# Exploring a nanobody interface with Colicin-D

The target is Colicin-D from Serratia rubidaea, possibly a single domain of it: MSNERNGGDQPGNELGWYAYPGDSQNAERELGKRLDKKFKHAAEFGIADTQKNHAALIKFRDAVTAHLTDRDTIKWGTYLPIKDSTVFFNTKTKNVVVLSGDNHFVSGWRLQEGTQQYKKCIEQGILG

The starting nanobody is: QVQLVESGGGLVQAGGSLRLSCAASGRTIIPAAMAWFRQAPGKEREFVAAVSKRGSTYYADSVKGRFTISRDNAKNTVFLQMNSLKPEDTAVYYCAAQVFVGSPYSESYYHYWGQGTQVTVSS

Structure prediction before any mutation:
């Protein structure tokens, strides 16, 4: 009976998560905000949904998880705009996922082979 | 290719204590959180405790005041000090690591899992 999203009337909570300062729900809300902000990249991770809703953002979260745990994903490089960041590059998909120094999801996208961004990342470990 | 290896499980009398350890091996960043979950025979796996990279701790109500979680970020190791053990604490205890920040309570936010260590508390 609780299928309906109860968090839909809270500001900025598209995933149905609640936020309280200093508790676990704050961590869920922050992740949800970051996934929402970066949903334009979800298709590059295999997400066919075009409408941003709870289900689509959960799929995107799960795709980011799958990327991070994939055997072909290597920890390689730093994302220049974010001090102490870490880049996780998948050698098969050419996707990257970036985490901050505090382990927050920052973004993810597909690196385009043949671009300077791709070359600089692969050769120097510098993204951005 | 991260492996979590638990140790410290065993058989103990009710009222006794055990200390569980779990070390992460392989190339990884310092996890956002490390946690313990447990599964008793015939039951679903349940959250026990978690500790964030910055030291915030989270406990299931059933273990508050009896269990203490801690971690050593330099060694990517998490510990669970279990005091005042009861027969209902009998379970396989699993270590888990959360690479990027999410809920500390839900197993769906944990990316790497150990194989588990048995804790048996006799009457």
């Amino acid at each position: 009976m609780s299928n309906e999203r109860n968090g839909g009337d809270q500001p900025g909570n598209e995933l149905g998560w609640y936020a309280y300062p200093g508790d676990s729900q704050n961590a869920e809300r922050e992740l949800g905000k970051r996934l929402d902000k970066k949903f334009k990249h979800a298709a590059e991770f295999g997400i066919a949904d075009t409408q941003k809703n709870h289900a689509a953002l959960i799929k995107f979260r799960d795709a980011v998880t799958a990327h991070l745990t994939d055997r072909d994903t290597i920890k390689w490089g730093t994302y220049l705009p974010i001090k102490d960041s870490t880049v996780f590059f998948n050698t098969k998909t050419k996707n990257v996922v970036v985490l901050s120094g505090d382990n927050h999801f920052v973004s993810g996208w597909r690196l385009q082979e043949g671009t300077q961004q791709y070359k600089k990342c692969i050769e120097q470990g510098i993204l951005g | 290719q991260v492996q979590l290896v638990e140790s410290g499980g065993g058989l103990v009398q009710a009222g006794g204590s055990l200390r569980l350890s779990c070390a992460a091996s392989g190339r990884t960043i310092i996890p956002a959180a490390m946690a313990w979950f447990r599964q008793a025979p015939g039951k679903e796996r349940e959250f026990v405790a978690a500790v964030s990279k910055r030291g915030s701790t989270y406990y299931a109500d059933s273990v508050k005041g009896r269990f203490t979680i801690s971690r050593d970020n330099a060694k990517n190791t998490v510990f669970l000090q279990m005091n005042s053990l009861k027969p209902e604490d009998t379970a396989v205890y699993y270590c888990a690591a959360q690479v990027f920040v999410g809920s500390p309570y839900s197993e769906s936010y944990y990316h790497y899992w150990g194989q588990g260590t048995q804790v048996t508390v006799s009457s």

The site on the target includes helical residues such as Glu28, Leu31, Arg61, Val64, Leu68 and Thr69, the strand residues Phe88 and Leu99, and a loop from Gly101 to Phe105. All structures and outcomes here come from calculation rather than experiment.

Numbering is sequential along each chain and follows no antibody scheme. Below, residues belong to the nanobody unless marked as the target's. Each trial alters the parent sequence, meaning the best design so far.

## Trial 1

Q: In CDR3, Phe100 rests against target Leu31, Val64, Leu68 and Leu99, and Tyr105 against target Ser24. What follows from swapping Phe100 to Ser and Tyr105 to Phe?

A: The pair is predicted to be very harmful, and the parent sequence stays. No reliable binding pose emerges. Serine probably cannot fill the hydrophobic patch, although this trial does not separate the swaps.

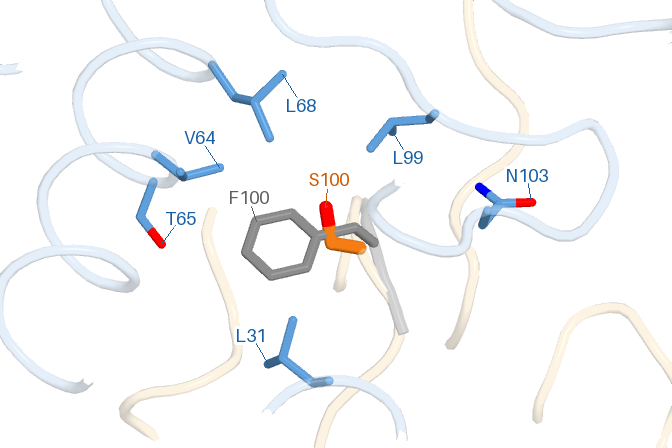
Phe100 to Ser, overlaid on the parent pose near target Leu31, Val64 and Leu68, with the old side chain gray, the new one orange and target residues blue. Each close-up shows one of several predicted models, with close polar atoms joined by dashes; the text counts only contacts that most of the models share.

## Trial 2

Q: Ile29 in CDR1 touches target Thr86 and Phe88, while the Val99 backbone in CDR3 hydrogen-bonds to target Asn103. How do Ile29 to Asp and Val99 to Ile fare?

A: Predicted affinity is higher, and both swaps carry forward. Asp29 retains only the contact with target Phe88. Ile99 keeps the hydrogen bond and reaches target Leu68, while Arg27 gains contact with target Phe88 and a hydrogen bond to the target Leu68 backbone. These additions may explain the gain, but neither swap can claim it alone.

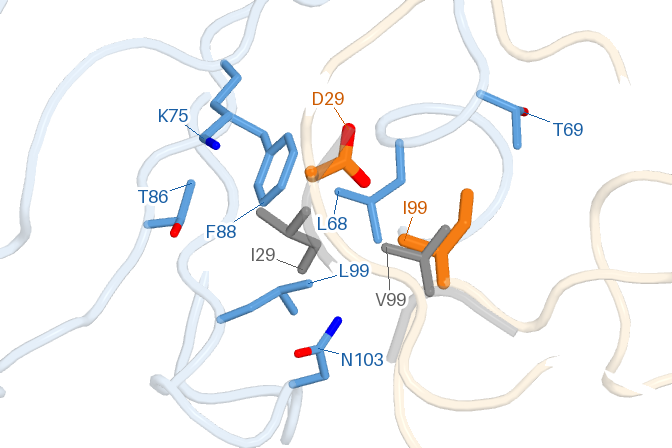
Ile29 to Asp and Val99 to Ile, with target Leu68, Thr86, Phe88 and Asn103.

## Trial 3

Q: Ser106 in CDR3 has no lasting contact with the target. What does Ser106 to Asp do?

A: It is predicted to be harmless, but offers no gain and is not kept. Asp106 also stays free of the target, which may explain why its charge matters little. Gln1 loses contact with target Arg71.

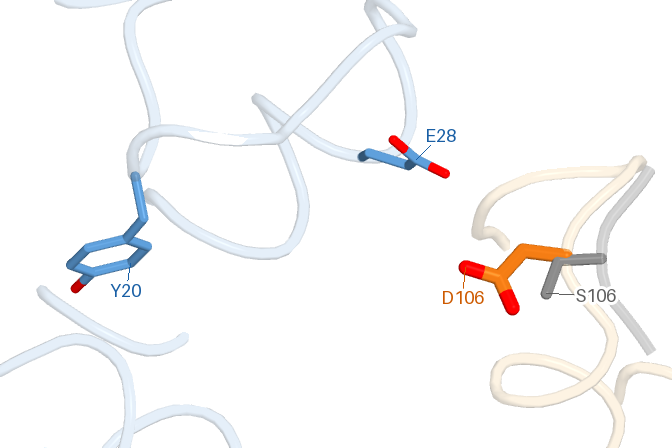
Ser106 to Asp, with target Tyr20 and Glu28.

## Trial 4

Q: Gly102 in CDR3 only grazes target Ala27. What is the effect of Gly102 to Leu?

A: The modelled interface improves, and Leu102 joins the parent sequence. It lies against target Leu31, probably burying nonpolar surface that glycine, lacking a side chain, cannot cover.

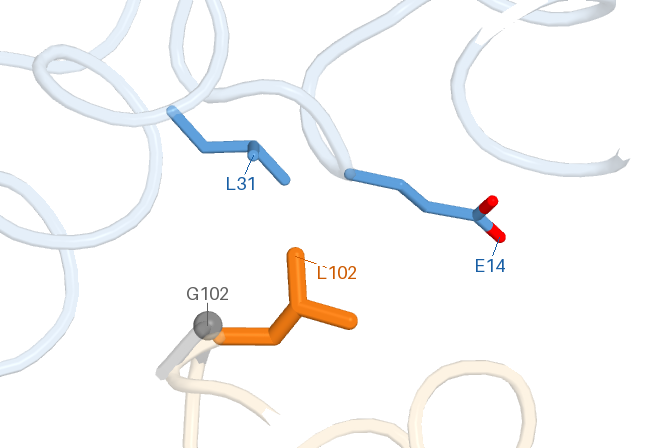
Gly102 to Leu, with target Glu14 and Leu31.

## Trial 5

Q: In CDR3, Ser103 and Tyr109 touch target Glu28, the tyrosine also through a hydrogen bond, and Pro104 meets target Ser24. What comes of Ser103 to Arg, Pro104 to Ile and Tyr109 to Asp?

A: The calculation favors the set, and all three are kept. In a shifted pose, Arg103 lies against target Tyr20 and Glu28, though close to the like charge of target Arg61. Ile104 makes no lasting contact, and Asp109 brushes target Arg61. Leu102 moves from target Leu31 to target Arg61, His111 gains target Thr69, and Gln1 and Arg27 lose their packing contacts. The new seating may matter more than any one side chain.

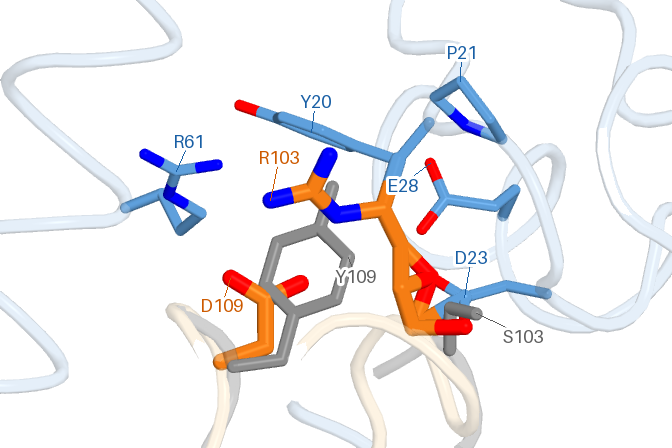
Ser103 to Arg and Tyr109 to Asp, with the earlier binder overlaid on the new pose near target Tyr20, Glu28 and Arg61.

## Trial 6

Q: Asp29 touches target Phe88, the Ile99 backbone bonds to target Asn103, and Tyr105 skims target Pro11. How do Asp29 to Ile, Ile99 to Leu and Tyr105 to Arg compare?

A: Predicted affinity is lower, so the parent sequence stands. Ile29 and Leu99 preserve the old contacts, and Leu99 adds target Leu68, while Arg105 engages nothing steadily. The pose shifts, breaking the Arg27 hydrogen bond and parting His111 from target Thr69. Those losses may outweigh the added packing.

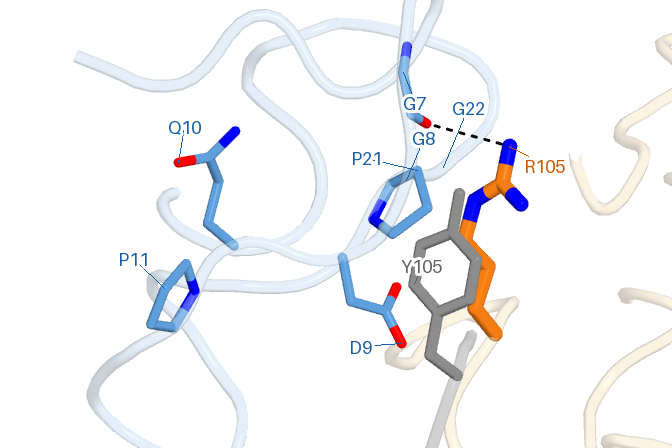
Tyr105 to Arg, with target Asp9, Gln10, Pro11 and Pro21.

## Trial 7

Q: Tyr58 in CDR2 has no stable target partner, and Ile99 bonds through its backbone to target Asn103. What happens with Tyr58 to Trp and Ile99 to Trp?

A: The calculation strongly disfavors the pair, which is dropped. The nanobody cannot be placed with confidence. Tryptophan may be too bulky at position 99, but an effect at position 58 cannot be excluded.

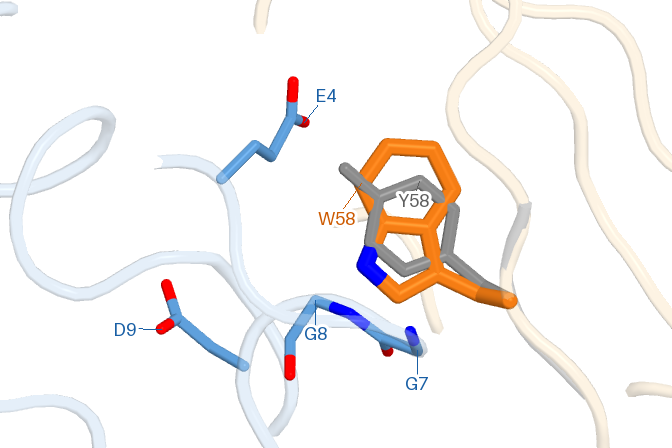
Tyr58 to Trp, overlaid on the parent pose, with target Glu4, Gly7, Gly8 and Asp9.

## Trial 8

Q: Ser106 makes no lasting contact, while Tyr112 in CDR3 leans on target Thr69. What do Ser106 to Asn and Tyr112 to Val bring?

A: The modelled interface deteriorates sharply, and neither is kept. Neither new residue engages the target. The pose moves and His111 leaves target Thr69, although Gln1 and Arg27 regain packing. Since position 106 tolerates aspartate, losing the long aromatic side chain at 112 is the likelier cause.

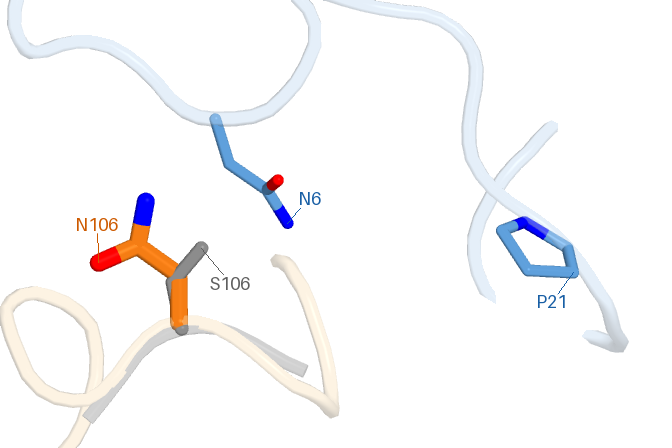
Ser106 to Asn, with target Asn6 and Pro21.

## Trial 9

Q: Pro31 in CDR1 grazes target Asn103, Ser56 in CDR2 has no regular partner, and Asp109 brushes target Arg61. How do Pro31 to Met, Ser56 to Gly and Asp109 to Asn fare?

A: Together they are predicted to be very harmful and are discarded. No dependable pose is found, and such faint original contacts do not explain why. Altered loop flexibility or the lost negative charge could contribute.

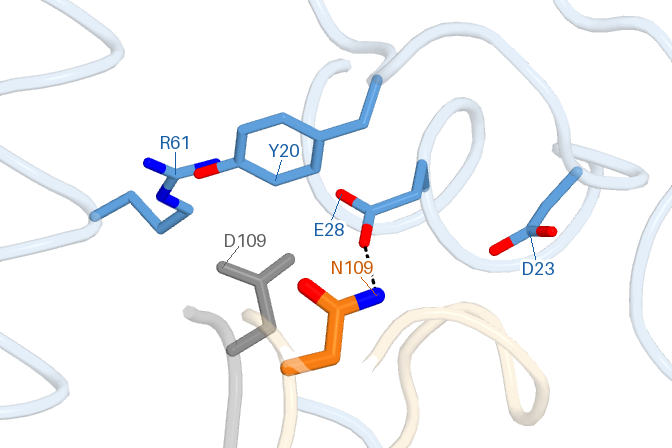
Asp109 to Asn, with target Tyr20, Asp23, Glu28 and Arg61.

## Trial 10

Q: The backbone of Ile30 in CDR1 hydrogen-bonds to target Asn103, and Tyr58 has no lasting contact. What follows from Ile30 to Tyr and Tyr58 to Gln?

A: Predicted affinity is much lower, and the parent sequence remains. Tyr30 keeps the bond and Gln58 stays unengaged, but the pose shifts. Asp29, Val101 and Arg103 lose their packing against target Phe88, Asn103 and Tyr20, respectively. A ring at position 30 may disturb CDR1, though that swap is not isolated.

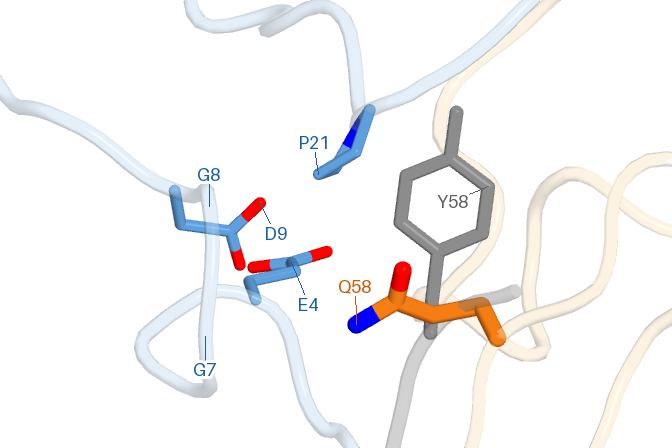
Tyr58 to Gln, with target Glu4, Asp9 and Pro21.

## Trial 11

Q: Ile30 bonds to target Asn103, Arg103 touches target Tyr20 and Glu28, and Tyr105 skims target Pro11. What about Ile30 to Phe, Arg103 to Lys and Tyr105 to Arg?

A: The set is strongly disfavored by the calculation and left behind. Phe30 loses the backbone bond, Lys103 retains only target Tyr20, and Arg105 finds no stable partner. His111 leaves target Thr69, Lys53 gains target Asp102, and Asp29 trades target Phe88 for a salt bridge with target Lys75. An aromatic residue at position 30 is again a plausible but unproven cause.

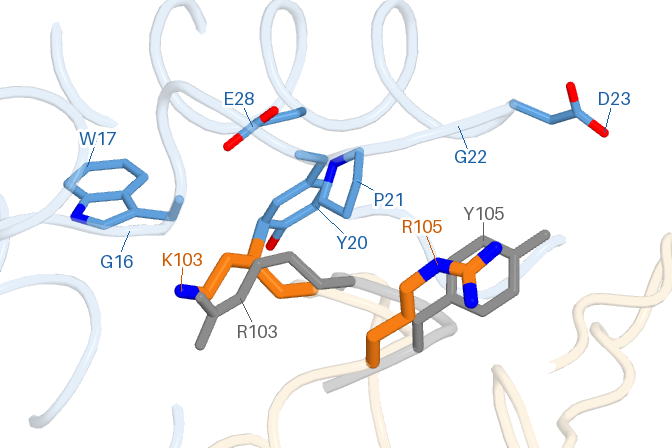
Arg103 to Lys and Tyr105 to Arg, with target Trp17, Tyr20, Asp23 and Glu28.

## Trial 12

Q: Tyr58 has no steady partner, and the Ile99 backbone bonds to target Asn103. What results from Tyr58 to Arg and Ile99 to Asp?

A: The pair is predicted to be very harmful and is not adopted. No trustworthy pose results. A charge at position 99 may sit poorly near nonpolar target Leu68. However, every set that alters Tyr58 so far fares badly, so that residue could matter too.

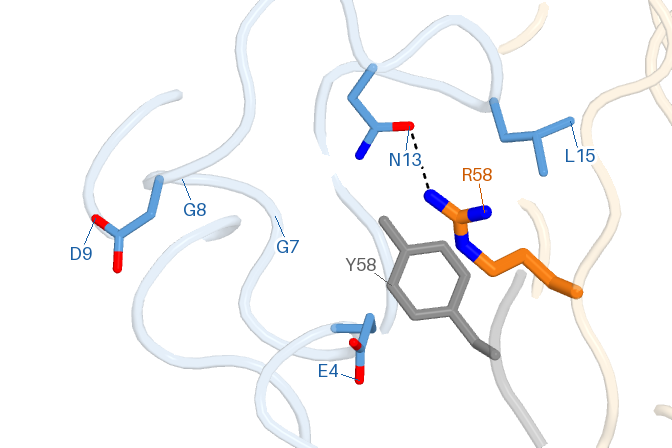
Tyr58 to Arg, with target Glu4, Asp9, Asn13 and Leu15.

## Trial 13

Q: Phe100 nestles among target Leu31, Val64, Thr65, Leu68 and Leu99. What does Phe100 to Thr do by itself?

A: Predicted affinity is far lower, so Phe100 stays. This swap alone leaves the pose uncertain. Small, polar threonine probably cannot replace the ring as a hydrophobic anchor, which also fits the serine result in trial 1.

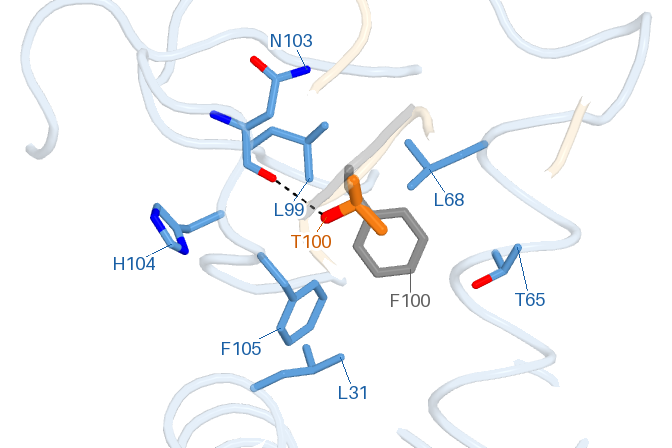
Phe100 to Thr, with target Leu31, Thr65, Leu68 and Leu99.

## Trial 14

Q: Arg103 lies against target Tyr20 and Glu28, near target Arg61. How does Arg103 to Ser fare?

A: Predicted affinity is essentially unchanged, and the parent sequence keeps Arg103. The pose adjusts, with Ser103 hydrogen-bonding to target Trp17 and Ser56 to target Asp23. Arginine thus appears dispensable, suggesting that the gain in trial 5 owes more to the other swaps.

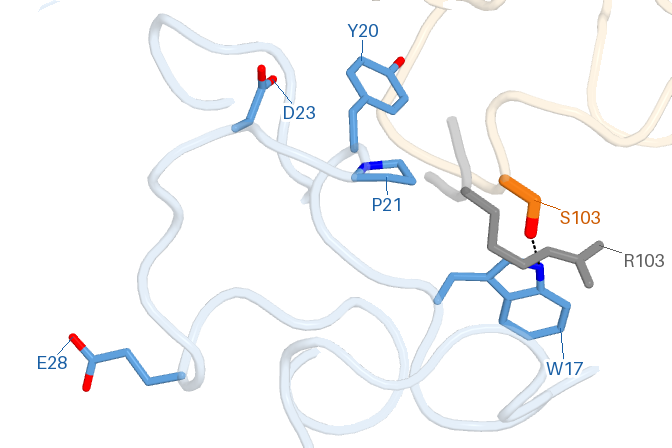
Arg103 to Ser, with target Trp17, Tyr20, Asp23 and Glu28.

## Trial 15

Q: Leu102 rests against target Arg61. What is the effect of Leu102 to Glu?

A: The modelled interface deteriorates greatly, and leucine is retained. Glu102 forms a salt bridge with target Arg61 and touches target Leu31, while Arg103 escapes its like-charge neighbor. In the shifted pose, Asp29 reaches target Lys75 but His111 leaves target Thr69. The contacts alone do not explain so large a drop; stripping water from the carboxylate may cost more than the salt bridge repays.

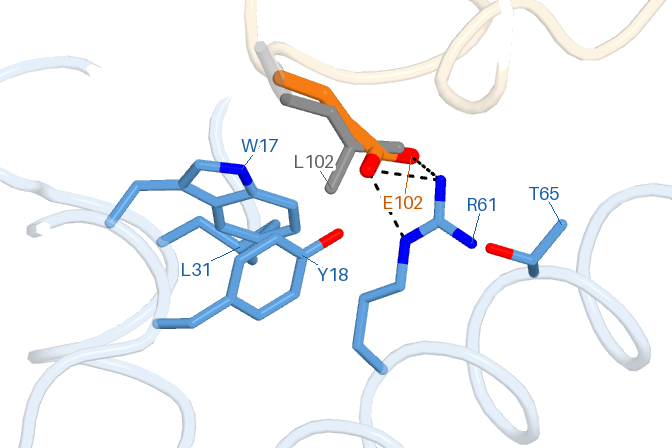
Leu102 to Glu, with target Leu31, Arg61 and Thr65.

## Trial 16

Q: Asp29 touches target Phe88, Ser106 is unengaged, and Tyr112 meets target Thr69. What comes of Asp29 to Gln, Ser106 to Leu and Tyr112 to Gln?

A: The calculation strongly disfavors them, and none carries forward. Gln29 holds target Phe88, but Leu106 and Gln112 make no lasting contact. As the pose moves, Leu102 gains target Leu31, Arg27 loses its hydrogen bond and His111 leaves target Thr69. The resemblance to trial 8 points toward the loss of Tyr112, without isolating it.

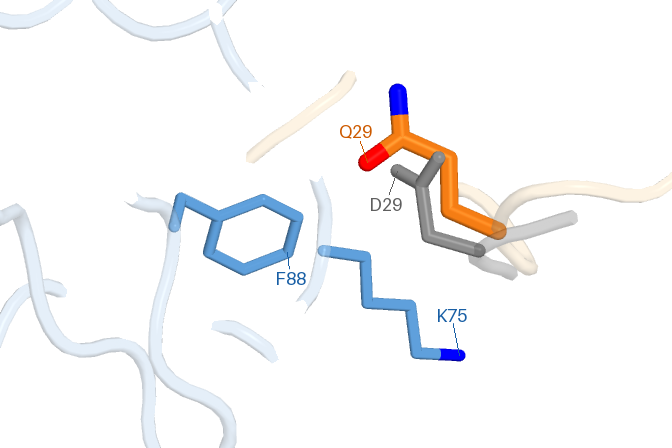
Asp29 to Gln, with target Lys75 and Phe88.

## Trial 17

Q: Pro31 grazes target Asn103, Phe100 covers the patch around target Leu68, and Tyr105 skims target Pro11. How do Pro31 to Val, Phe100 to Leu and Tyr105 to Arg compare?

A: The set is predicted to be very harmful, and the parent sequence holds. No convincing pose appears. Even hydrophobic leucine may be unable to replace the flat ring, although the other swaps could share responsibility.

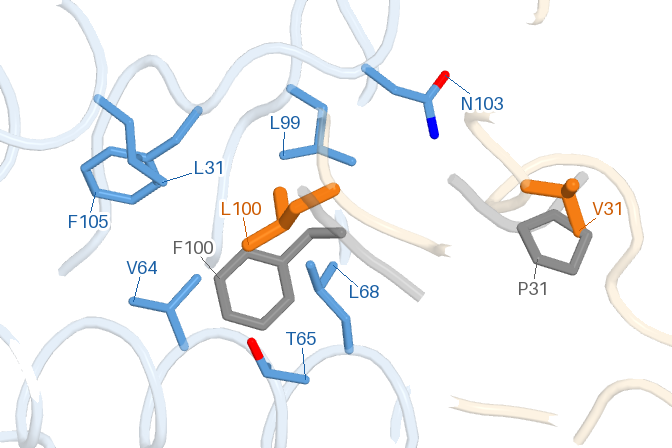
Phe100 to Leu and Pro31 to Val, with target Leu31, Leu68, Leu99 and Asn103.

## Trial 18

Q: Lys53 in CDR2 hydrogen-bonds to target Asn103 and the backbone of target Gly101. What does Lys53 to Gly do?

A: Predicted affinity is much lower, so lysine stays. Gly53 makes neither bond, Ile99 loses its backbone bond to target Asn103, and His111 leaves target Thr69. The long lysine side chain probably helps align the target loop with CDR3, and glycine may also loosen CDR2.

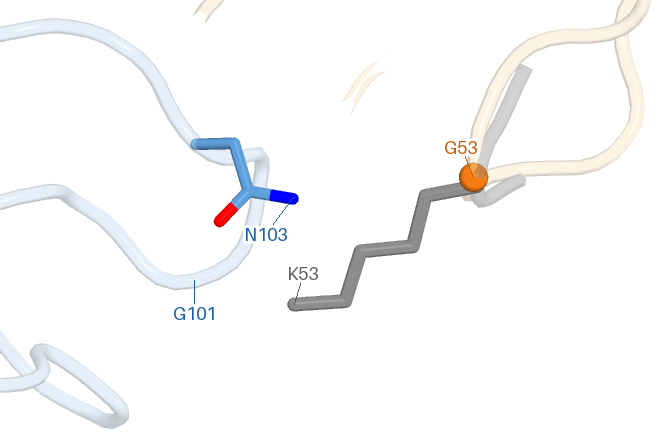
Lys53 to Gly, with target Gly101 and Asn103.

## What the target wants

The best design overall comes from trial 5, and the calculation strongly favors it over the start. It carries Ile29 to Asp, Val99 to Ile, Gly102 to Leu, Ser103 to Arg, Pro104 to Ile and Tyr109 to Asp.

Its sequence is: QVQLVESGGGLVQAGGSLRLSCAASGRTDIPAAMAWFRQAPGKEREFVAAVSKRGSTYYADSVKGRFTISRDNAKNTVFLQMNSLKPEDTAVYYCAAQIFVLRIYSESDYHYWGQGTQVTVSS

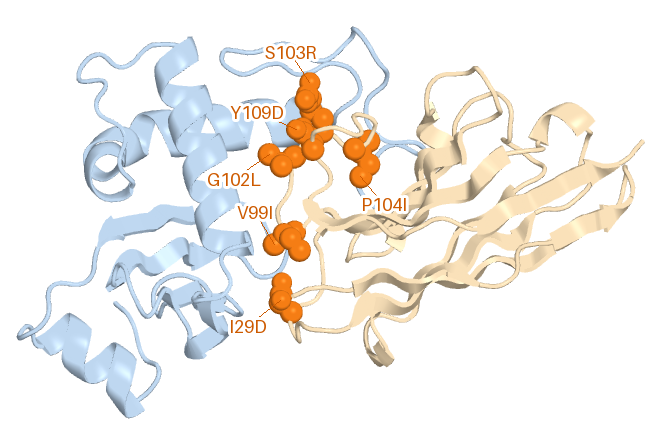
The whole final complex, with the target pale blue, the binder pale orange and side chains that differ from the start as orange spheres.

The predictions favor a large hydrophobic anchor, Phe100, against target Leu31, Val64, Thr65, Leu68 and Leu99, with nonpolar Leu102 nearby. They also favor a polar grip on the target loop, where Lys53 and the backbones of Ile30, Ile99 and Val101 hydrogen-bond to target Asn103, and Arg54 forms a salt bridge with target Asp102. Single swaps support the choices at positions 53, 100 and 102. Combined swaps suggest, less firmly, keeping isoleucine at 30 and 99, and Tyr112 alongside His111 on target Thr69.

Position 103 accepts arginine or serine, and 106 serine or aspartate. The predictions argue against small polar residues at 100, glutamate at 102 and removal of the Lys53 side chain. More tentatively, they discourage aromatic residues at 30, great bulk or charge at 99, smaller residues at 112, and replacing Pro31 or Tyr58.